The target was a LysR substrate-binding domain-containing protein from bacteria.

Target sequence: MIKAEFGMIDEIDPKKDYSAYEPQNYHCIAIDDDLYLNAWWPKLLLMQTYFHSLDHPSQALARHGVTLIPPRSLPAFQEIVLSDRRINQDDQLVDLALKIQAAIDNQKFMIHYGV

Starting antibody Fv, with VH and VL each numbered sequentially: VH: EVQLVESGGGLVQPGRSLRLSCAASGFDFSSDNMHWVRQAPGKGLEWVSGITGSKGRTGYADSVKGRFIISRDNAKNSLHLQMNSLRVEDTALYYCAKNQTSYDSESDETDRPLEPVWGQGTTVTVSS VL: QSVLTQPPSVSGAPGQRVTISCTGSSSSSGYALYMHWYQQLPGTAPKLLIYDNDLRPSGVPDRFSGSKSGTSASLAITGLQAEDEADYYCQSLNVLKPRGVFGGGTRLTVL

The predicted pose of the binder on its target:
Amino acid sequence: MIKAEFGMIDEIDPKKDYSAYEPQNYHCIAIDDDLYLNAWWPKLLLMQTYFHSLDHPSQALARHGVTLIPPRSLPAFQEIVLSDRRINQDDQLVDLALKIQAAIDNQKFMIHYGV
Amino acid sequence: EVQLVESGGGLVQPGRSLRLSCAASGFDFSSDNMHWVRQAPGKGLEWVSGITGSKGRTGYADSVKGRFIISRDNAKNSLHLQMNSLRVEDTALYYCAKNQTSYDSESDETDRPLEPVWGQGTTVTVSS
Amino acid sequence: QSVLTQPPSVSGAPGQRVTISCTGSSSSSGYALYMHWYQQLPGTAPKLLIYDNDLRPSGVPDRFSGSKSGTSASLAITGLQAEDEADYYCQSLNVLKPRGVFGGGTRLTVL
């Protein structure tokens, strides 16, 4: 299984390049990329994000490298995850949805590491 | 054949306790979310409590929170509801339910929706 | 707690179309992505009629249909038959808490 990683950034630094691989700094969880993110791809393309830093606006989740997900995009991401019926039987999806909700409630960026 | 059979109901005085059980068969109990739903005489359906399959996370209706404890025993395929500090308002028919809406895109059953299963219920009467 | 509001009763003549509404509170709309409908005939356990807003389980006739827009959902029954006389409940689920909520129920009378 190829796994993507999702974490939360406590304080976004608008000048920082987040491309370094440091998932322990953001309390990341791992999600099976080929089971979930590929299925979500059409909806993810509508989601505004950043690649590596706030200077590089992007969309969706990068296949390789680092995606920063701003708080304004997290409700759309949450709807994608909650709409996947596999969440009824899959703790990975429940864990992701709980992390997204925490980031929404605290108005924080999320960070995604591609494969 | 999927079956849910409730037991443990009865007549009890206010303030006492009862423990309901639900025996499950015919499906993979350990992976499914389970719920208790009750219906007071002449009233509508009320969701009481739920427990998730894989991590066993629990939720409760406000009317029972702190008094009722849901649990599951995956080795015995059983669901339980420990009902403490019972009140007259807890008088109802209690259903065990499997609430399943999972989609399986990889099986021949993709065009057959998963249905919840309800038991026949067990009656709890709280009266002095 | 989330509240789902249904009319207490509706009625129709055989062959007619009736609808049953189910409305959530605006503050709870983010948790009610999918609405489910149950039919309860007298003396029986509830039976799933519509799930995920508008999908019918196998064996449910296509004269039953559901729809949802925002916090409002509707169950429609066309070609009304005497055996449709029952109580109908809407339900939403939050898988994260977990937490369920039922509407208060609607008694359908076939005249």
């Amino acid at each position: 299984m190829i796994k993507a990683e999702f974490g939360m950034i406590d304080e976004i630094d608008p000048k920082k390049d987040y491309s370094a691989y440091e998932p322990q700094n953001y309390h990341c969880i791992a999600i099976d990329d080929d089971l979930y993110l590929n299925a979500w791809w059409p909806k993810l393309l509508l989601m505004q994000t950043y690649f590596h830093s706030l200077d590089h606006p992007s969309q969706a989740l990068a296949r390789h490298g680092v995606t920063l997900i701003p708080p304004r995009s997290l409700p759309a991401f949450q709807e994608i995850v909650l709409s996947d019926r596999r969440i009824n039987q899959d703790d990975q999806l429940v864990d992701l949805a709980l992390k997204i909700q925490a980031a929404i409630d605290n108005q924080k960026f999320m960070i995604h590491y591609g494969v | 054949e999927v079956q849910l059979v409730e037991s443990g109901g009865g007549l009890v005085q206010p303030g006492r306790s009862l423990r309901l059980s639900c025996a499950a068969s015919g499906f993979d109990f350990s992976s499914d979310n389970m719920h208790w739903v009750r219906q007071a005489p002449g009233k509508g359906l009320e969701w009481v409590s739920g427990i998730t399959g894989s991590k066993g996370r629990t939720g409760y209706a406000d009317s029972v929170k702190g008094r009722f404890i849901i649990s599951r025993d995956n080795a015995k395929n059983s669901l339980h509801l420990q009902m403490n500090s019972l009140r007259v308002e807890d008088t109802a028919l209690y259903y065990c339910a499997k609430n399943q809406t999972s989609y399986d895109s990889e099986s021949d059953e993709t065009d057959r929706p998963l249905e919840p299963v309800w038991g026949q219920g067990t009656t709890v009467t709280v009266s002095s | 707690q989330s509240v789902l509001t249904q009319p207490p009763s509706v009625s129709g003549a055989p062959g007619q179309r009736v609808t049953i509404s189910c409305t959530g509170s605006s503050s709870s709309s983010g948790y009610a992505l999918y609405m489910h409908w149950y039919q309860q005939l007298p003396g029986t356990a509830p039976k799933l009629l519509i799930y995920d807003n508008d999908l019918r389980p196998s064996g449910v006739p296509d004269r039953f249909s559901g729809s949802k827009s925002g916090t409002s959902a509707s169950l429609a029954i066309t070609g009304l038959q005497a055996e449709d006389e029952a109580d109908y409940y809407c339900q939403s689920l939050n898988v994260l808490k977990p937490r369920g909520v039922f509407g208060g129920g609607t008694r359908l009378t076939v005249l």

All structures and binding outcomes here were computed, with no laboratory measurement behind them.

Trial 1 introduced VH T101Y/R112Y and VL Y34F. Neither VH residue had a steady target contact, while VL Y34 lay against target S83 and hydrogen-bonded to its backbone. The result was a gain in predicted affinity over the starting design, and this became the best design so far. VL F34 gave up the hydrogen bond but lay along target S83, D84 and R85. VH Y101 made a backbone hydrogen bond to target Q89, and VH Y112 found no lasting partner. Broader ring packing or the new bond may have helped, but their effects could not be separated.

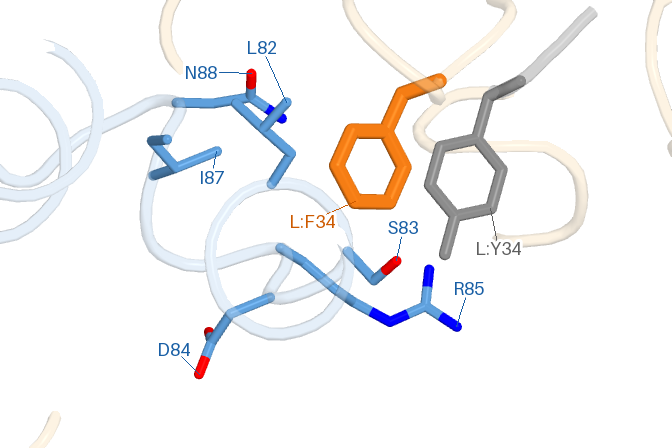
VL Y34F near target L82 to R85, I87 and N88, with the old side chain gray, the new one orange and target residues blue. The close-ups each come from a single predicted structure, whose polar contacts are dashed; some don't hold up in repeat predictions, and the text doesn't count them.

Trial 2 paired VH R57V with VL L33S. The arginine had grazed target V94 and L98, and the leucine had rested on target E79, L82 and S83. This variant was predicted to bind far less tightly than the best design so far and was dropped. It could not be placed reliably on the target, so its contacts were unknown. Both side chains became shorter, which plausibly removed nonpolar packing.

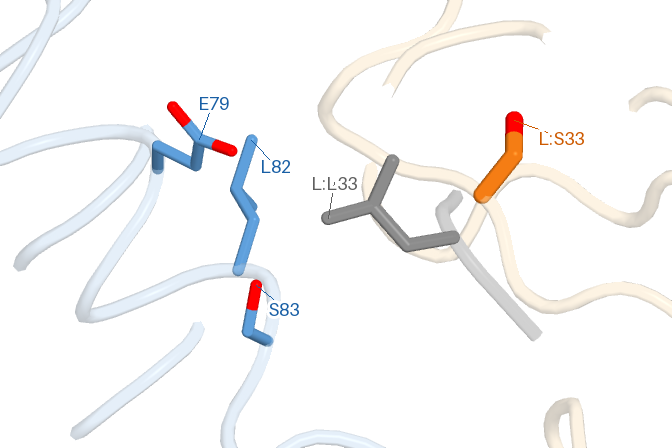
VL L33S beside target E79, L82 and S83.

Trial 3 made VL G30K/P98N. The glycine had only brushed target L82 and Q101, and the proline had no regular contact. In silico, the pair raised affinity, and both mutations were carried forward. VL K30 brushed the same residues and VL N98 remained unengaged, although VH K55 gained a backbone hydrogen bond to target D91. The local contacts did not explain the improvement. Replacing glycine and proline changes backbone freedom, so a loop adjustment was one possibility.

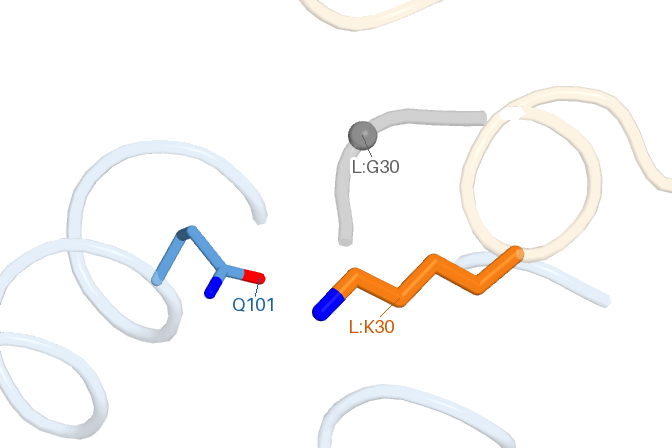
VL G30K near target Q101, with the old binder laid onto the new pose.

Trial 4 tested VH K55H/S102E. The lysine had packing and a backbone hydrogen bond with target D91, plus a salt bridge to target D95. The serine lightly touched target R85 and Q89. Predicted affinity stood about level with that of the best design so far, which was retained. VH H55 kept both interactions with target D91 but lost the salt bridge, and VH E102 just reached target Q89. That bridge may have contributed little, as is common for ion pairs exposed to water.

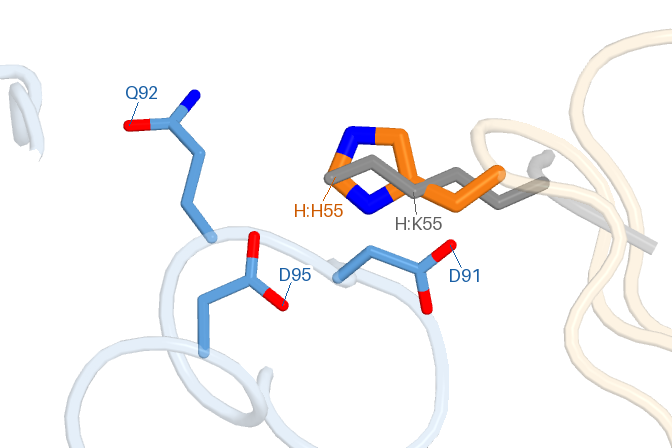
VH K55H beside target D91, Q92 and D95.

Trial 5 was the single mutation VL L33Y, at a leucine that by then packed only against target L82. Modelled binding was stronger than in the best design so far, and the tyrosine was kept. Its ring covered target E79, L82 and S83, while VL L96 gained packing against target L82. Here the credit belonged to one mutation, probably because a broad aromatic side chain covered more of the helix surface.

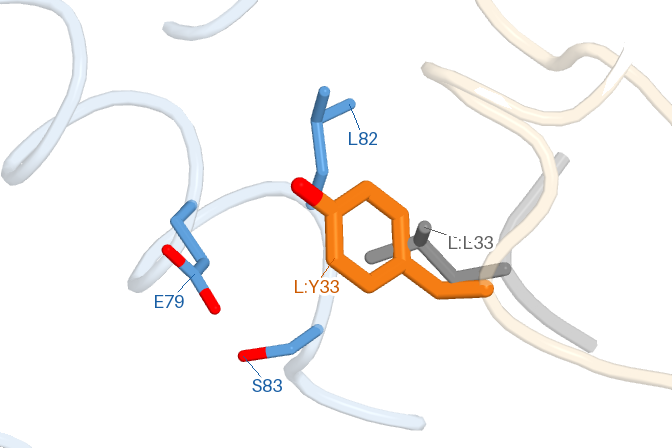
VL L33Y beside target E79, L82 and S83.

Trial 6 combined VH Y101Q and VL D54Q. At this stage the tyrosine only skimmed target Q89, while the aspartate formed a salt bridge with target R85. Predicted affinity came out near parity with the best design so far, and neither mutation was adopted. VH Q101 made glancing contact with target N88 and Q89, and VL Q54 had no steady partner. This salt bridge also appeared dispensable, unless the two changes offset each other.

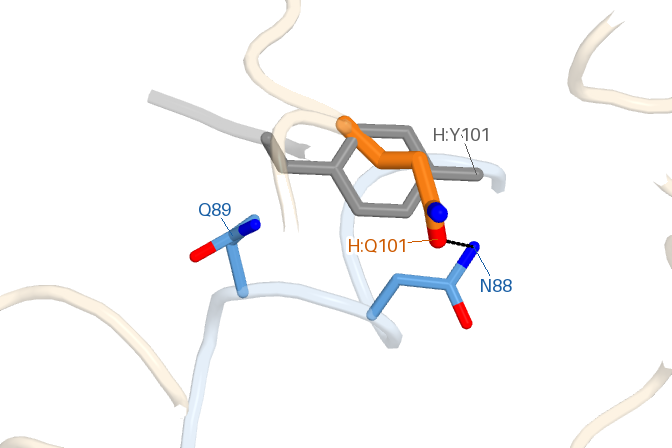
VH Y101Q near target N88 and Q89.

Trial 7 made VL S29P/L93R, at two positions without a steady target contact. The variant was predicted to bind more tightly than the best design so far and took its place. VL P29 remained unengaged, and VL R93 only grazed target N88. Nearby, VL K30 replaced VL Y31 in packing against target L82, and VL V95 gained contact with target V94. The benefit may therefore have been indirect, through a resettling of the VL loops.

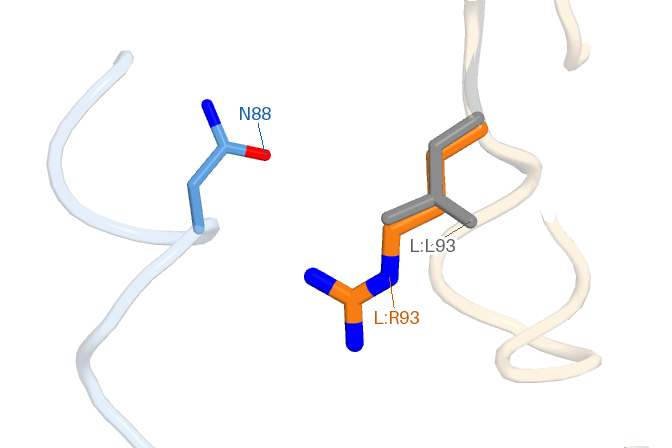
VL L93R near target N88.

Trial 8 tested VL F34L/V95Y. The phenylalanine had lain along target S83, D84 and R85, and the valine against target I87 and V94. In silico, the pair lowered affinity sharply, and it was discarded. VL L34 lost target D84. VL Y95 lost target V94 but reached target L82, I87 and N88, hydrogen-bonding to the last. Elsewhere, VH R57 left target L98, VL K30 left target L82, and VL Y33 lost a hydrogen bond it had acquired to target E79. Shrinking one side chain while enlarging another probably disturbed the wider fit.

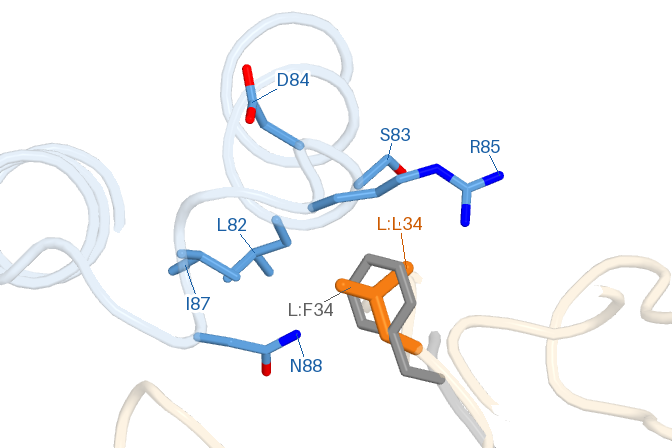
VL F34L near target L82 to R85, I87 and N88.

Trial 9 made VH N33S/S54E. The asparagine had marginal contact with target N88, and the serine hydrogen-bonded to target D91. Computed affinity stood roughly level with that of the best design so far, so the pair was not kept. Neither new residue held a steady contact. The lost hydrogen bond seemed to be worth little, perhaps because water could replace it.

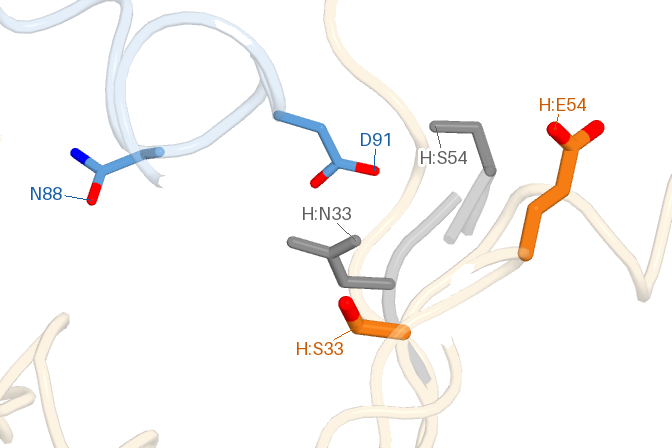
VH N33S/S54E near target N88 and D91.

Trial 10 introduced VL Y33D/F34L. The tyrosine had covered target E79, L82 and S83 and hydrogen-bonded to the glutamate, while the phenylalanine covered target S83 to R85. The variant was predicted to bind much less tightly than the best design so far and was set aside. Both positions lost steady contact, and the binder shifted. VH T52 gained a hydrogen bond to target D91, but VH R57, VL K30 and VL V95 lost packing on target L98, L82 and V94, respectively. Removing both rings likely cost an anchor, and the aspartate may also have been repelled by target E79.

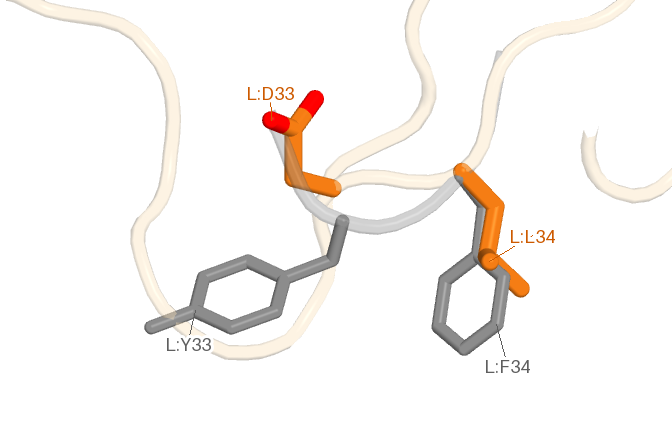
VL Y33D/F34L, with the old binder laid onto the new pose and no target residue close enough to draw.

Trial 11 made VH R57K alone. The arginine had formed a salt bridge with target D95 and leaned on target L98. Modelled binding was far weaker than in the best design so far, and arginine stayed. VH K57 preserved the salt bridge but packed against target D91 instead of L98. VH T52 gained packing and a hydrogen bond with target D91, and VL V95 reached target L82. Positive charge was evidently insufficient, and arginine's longer reach and flat guanidinium group may have let it serve both partners at once.

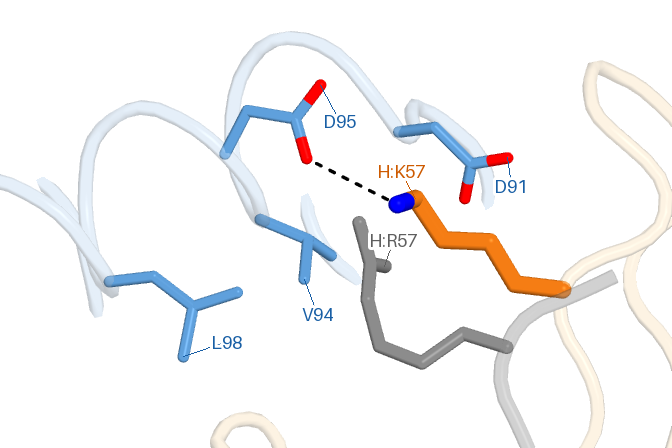
VH R57K among target D91, V94, D95 and L98.

Trial 12 tested VH R57H, replacing the same link to target D95 and L98. It gave a loss of predicted affinity and was not adopted. VH H57 only brushed target D91. VL V95 again gained target L82, while VL Y33 lost its hydrogen bond to target E79. Histidine, shorter and mostly neutral, probably could fill neither of arginine's roles. The contacts did not explain why it cost less than lysine.

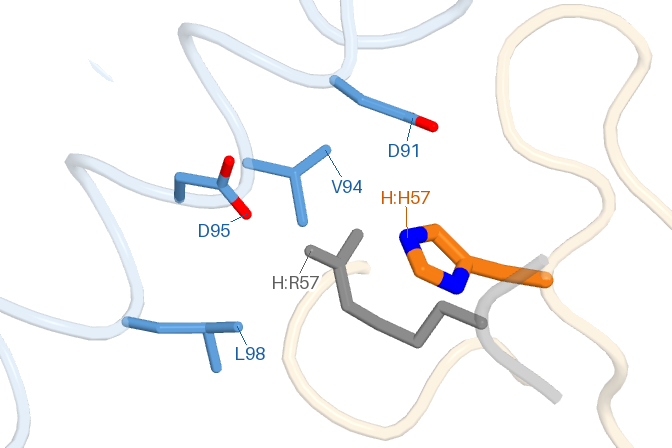
VH R57H among target D91, V94, D95 and L98.

Trial 13 made VH T52R/E106L. The threonine had no steady contact, and the glutamate just reached target L35. This variant was expected to bind about as tightly as the best design so far, which remained in place. VH R52 formed a salt bridge with target D91, and VL-independent contact at the other site faded, leaving VH L106 without a steady partner. The cost of stripping water from the charged groups may have cancelled the new attraction.

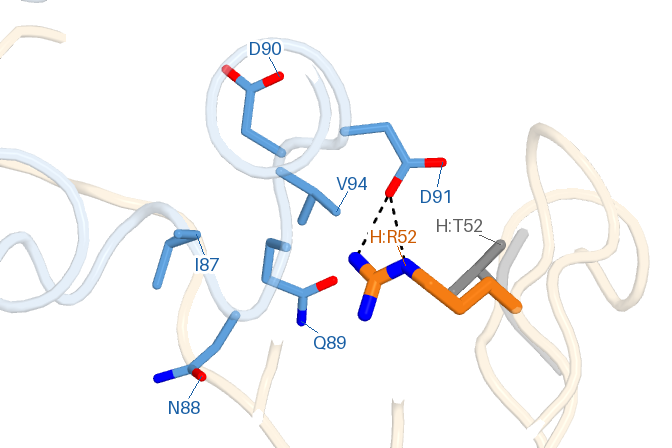
VH T52R near target I87 to D91 and V94.

Trial 14 introduced VH Y101F/S102D/Y103L. VH Y101 by then packed against target N88 and Q89 and hydrogen-bonded to the former. VH S102 grazed target Q89, and VH Y103 rested on target R86 and Q89. In silico, these mutations greatly lowered affinity, and they were dropped. VH F101 had only a backbone hydrogen bond to target Q89, VH D102 had no steady contact, and VH L103 kept the tyrosine's partners. VH R57 also lost target L98. Losing the hold on target N88 was a plausible cause, though no mutation could be singled out.

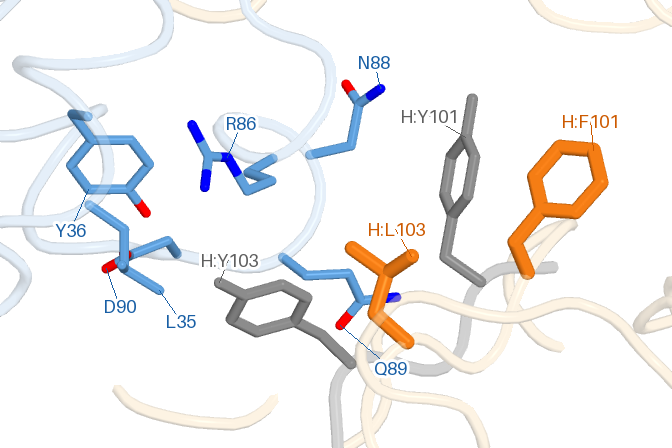
VH Y101F/Y103L near target L35, Y36, R86 and N88 to D90.

Trial 15 paired VH E106N with VL Y33V. The glutamate had skimmed target L35, and the tyrosine had spanned target E79, L82 and S83, with a hydrogen bond to the first. Predicted affinity stood far below that of the best design so far, and the pair was discarded. VH N106 kept its faint contact. VL V33 held target L82 and S83 but lost E79, and VH R57 came off target L98. Valine's short reach was the likelier cause, consistent with tyrosine's earlier advantage over leucine.

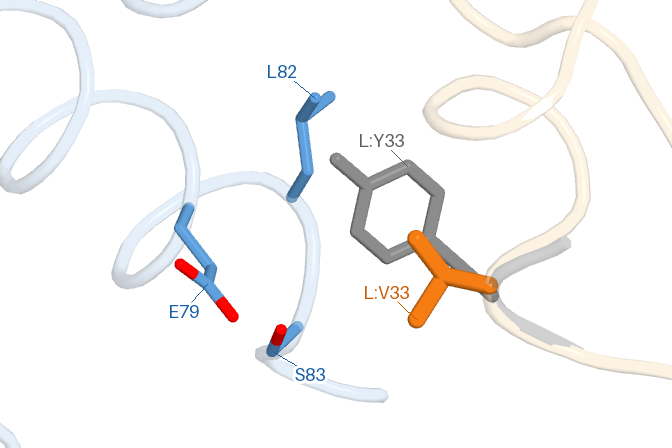
VL Y33V beside target E79, L82 and S83.

Trial 16 made VL D52N/L96Y. The aspartate had lightly touched target R85 and N88, and the leucine sat against target A97, L98 and Q101. Modelled binding was much weaker than in the best design so far, and neither mutation was kept. VL N52 packed against target R85. VL Y96 retained the leucine's partners and added target L82 and a hydrogen bond to target Q78, while VL R93 bonded to the backbone of target I87. However, VH R57 lost target L98 and VH Y101 lost its packing on target Q89. The larger ring may have displaced these VH contacts, although removing a negative charge near target R85 could also have mattered.

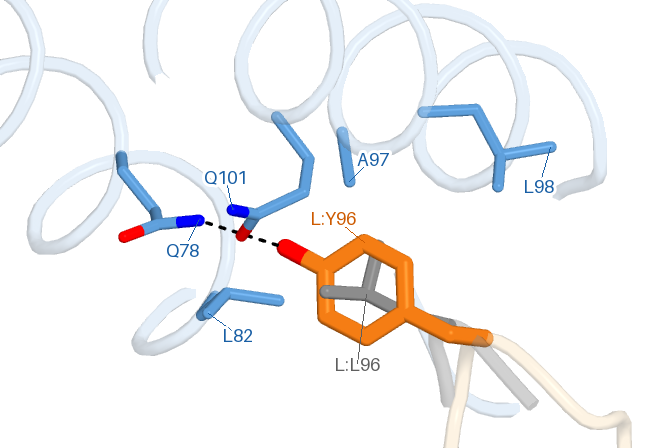
VL L96Y among target Q78, L82, A97, L98 and Q101.

The best design overall came from trial 7 and carried VH T101Y/R112Y and VL S29P/G30K/L33Y/Y34F/L93R/P98N. It was predicted to bind far better than the starting design, with a confidently modelled interface.

Final sequence: VH: EVQLVESGGGLVQPGRSLRLSCAASGFDFSSDNMHWVRQAPGKGLEWVSGITGSKGRTGYADSVKGRFIISRDNAKNSLHLQMNSLRVEDTALYYCAKNQYSYDSESDETDYPLEPVWGQGTTVTVSS VL: QSVLTQPPSVSGAPGQRVTISCTGSSSSPKYAYFMHWYQQLPGTAPKLLIYDNDLRPSGVPDRFSGSKSGTSASLAITGLQAEDEADYYCQSRNVLKNRGVFGGGTRLTVL

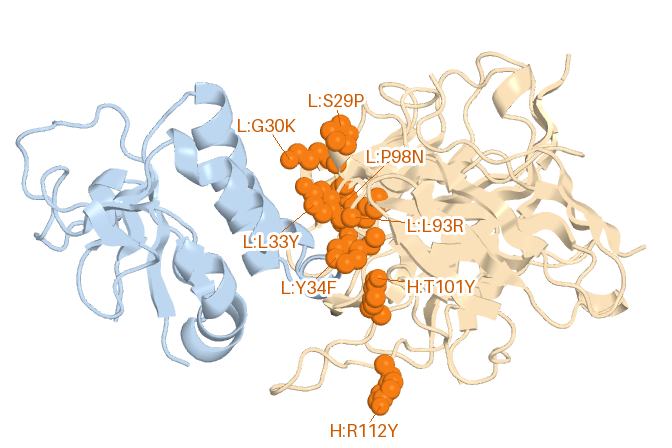
The whole final complex, with the target pale blue, the binder pale orange and side chains that differ from the start as orange spheres.

On this largely helical site, the predictions favored aromatic rings over target E79 and L82 to R85: tyrosine at VL 33, supported by a single mutation, and phenylalanine at VL 34, tested only in combinations. They favored arginine at VH 57, spanning target D95 and L98, and its packing on that leucine disappeared in many variants with weaker predicted binding. On less direct evidence, they favored aliphatic side chains at VL 95 and 96 against target I87, V94, A97 and L98, and tyrosines at VH 101 and 103 over target R86, N88 and Q89, although glutamine at VH 101 was tolerated in an earlier design.

The predictions disfavored lysine or histidine at VH 57, along with combinations that shrank the VL 33 and 34 rings or put tyrosine at VL 95 or 96. Variants that added or removed polar contacts at VH 52, 54 and 55 or VL 54 changed little. Overall, they favored preserving the packing of both chains together over adding isolated hydrogen bonds or salt bridges.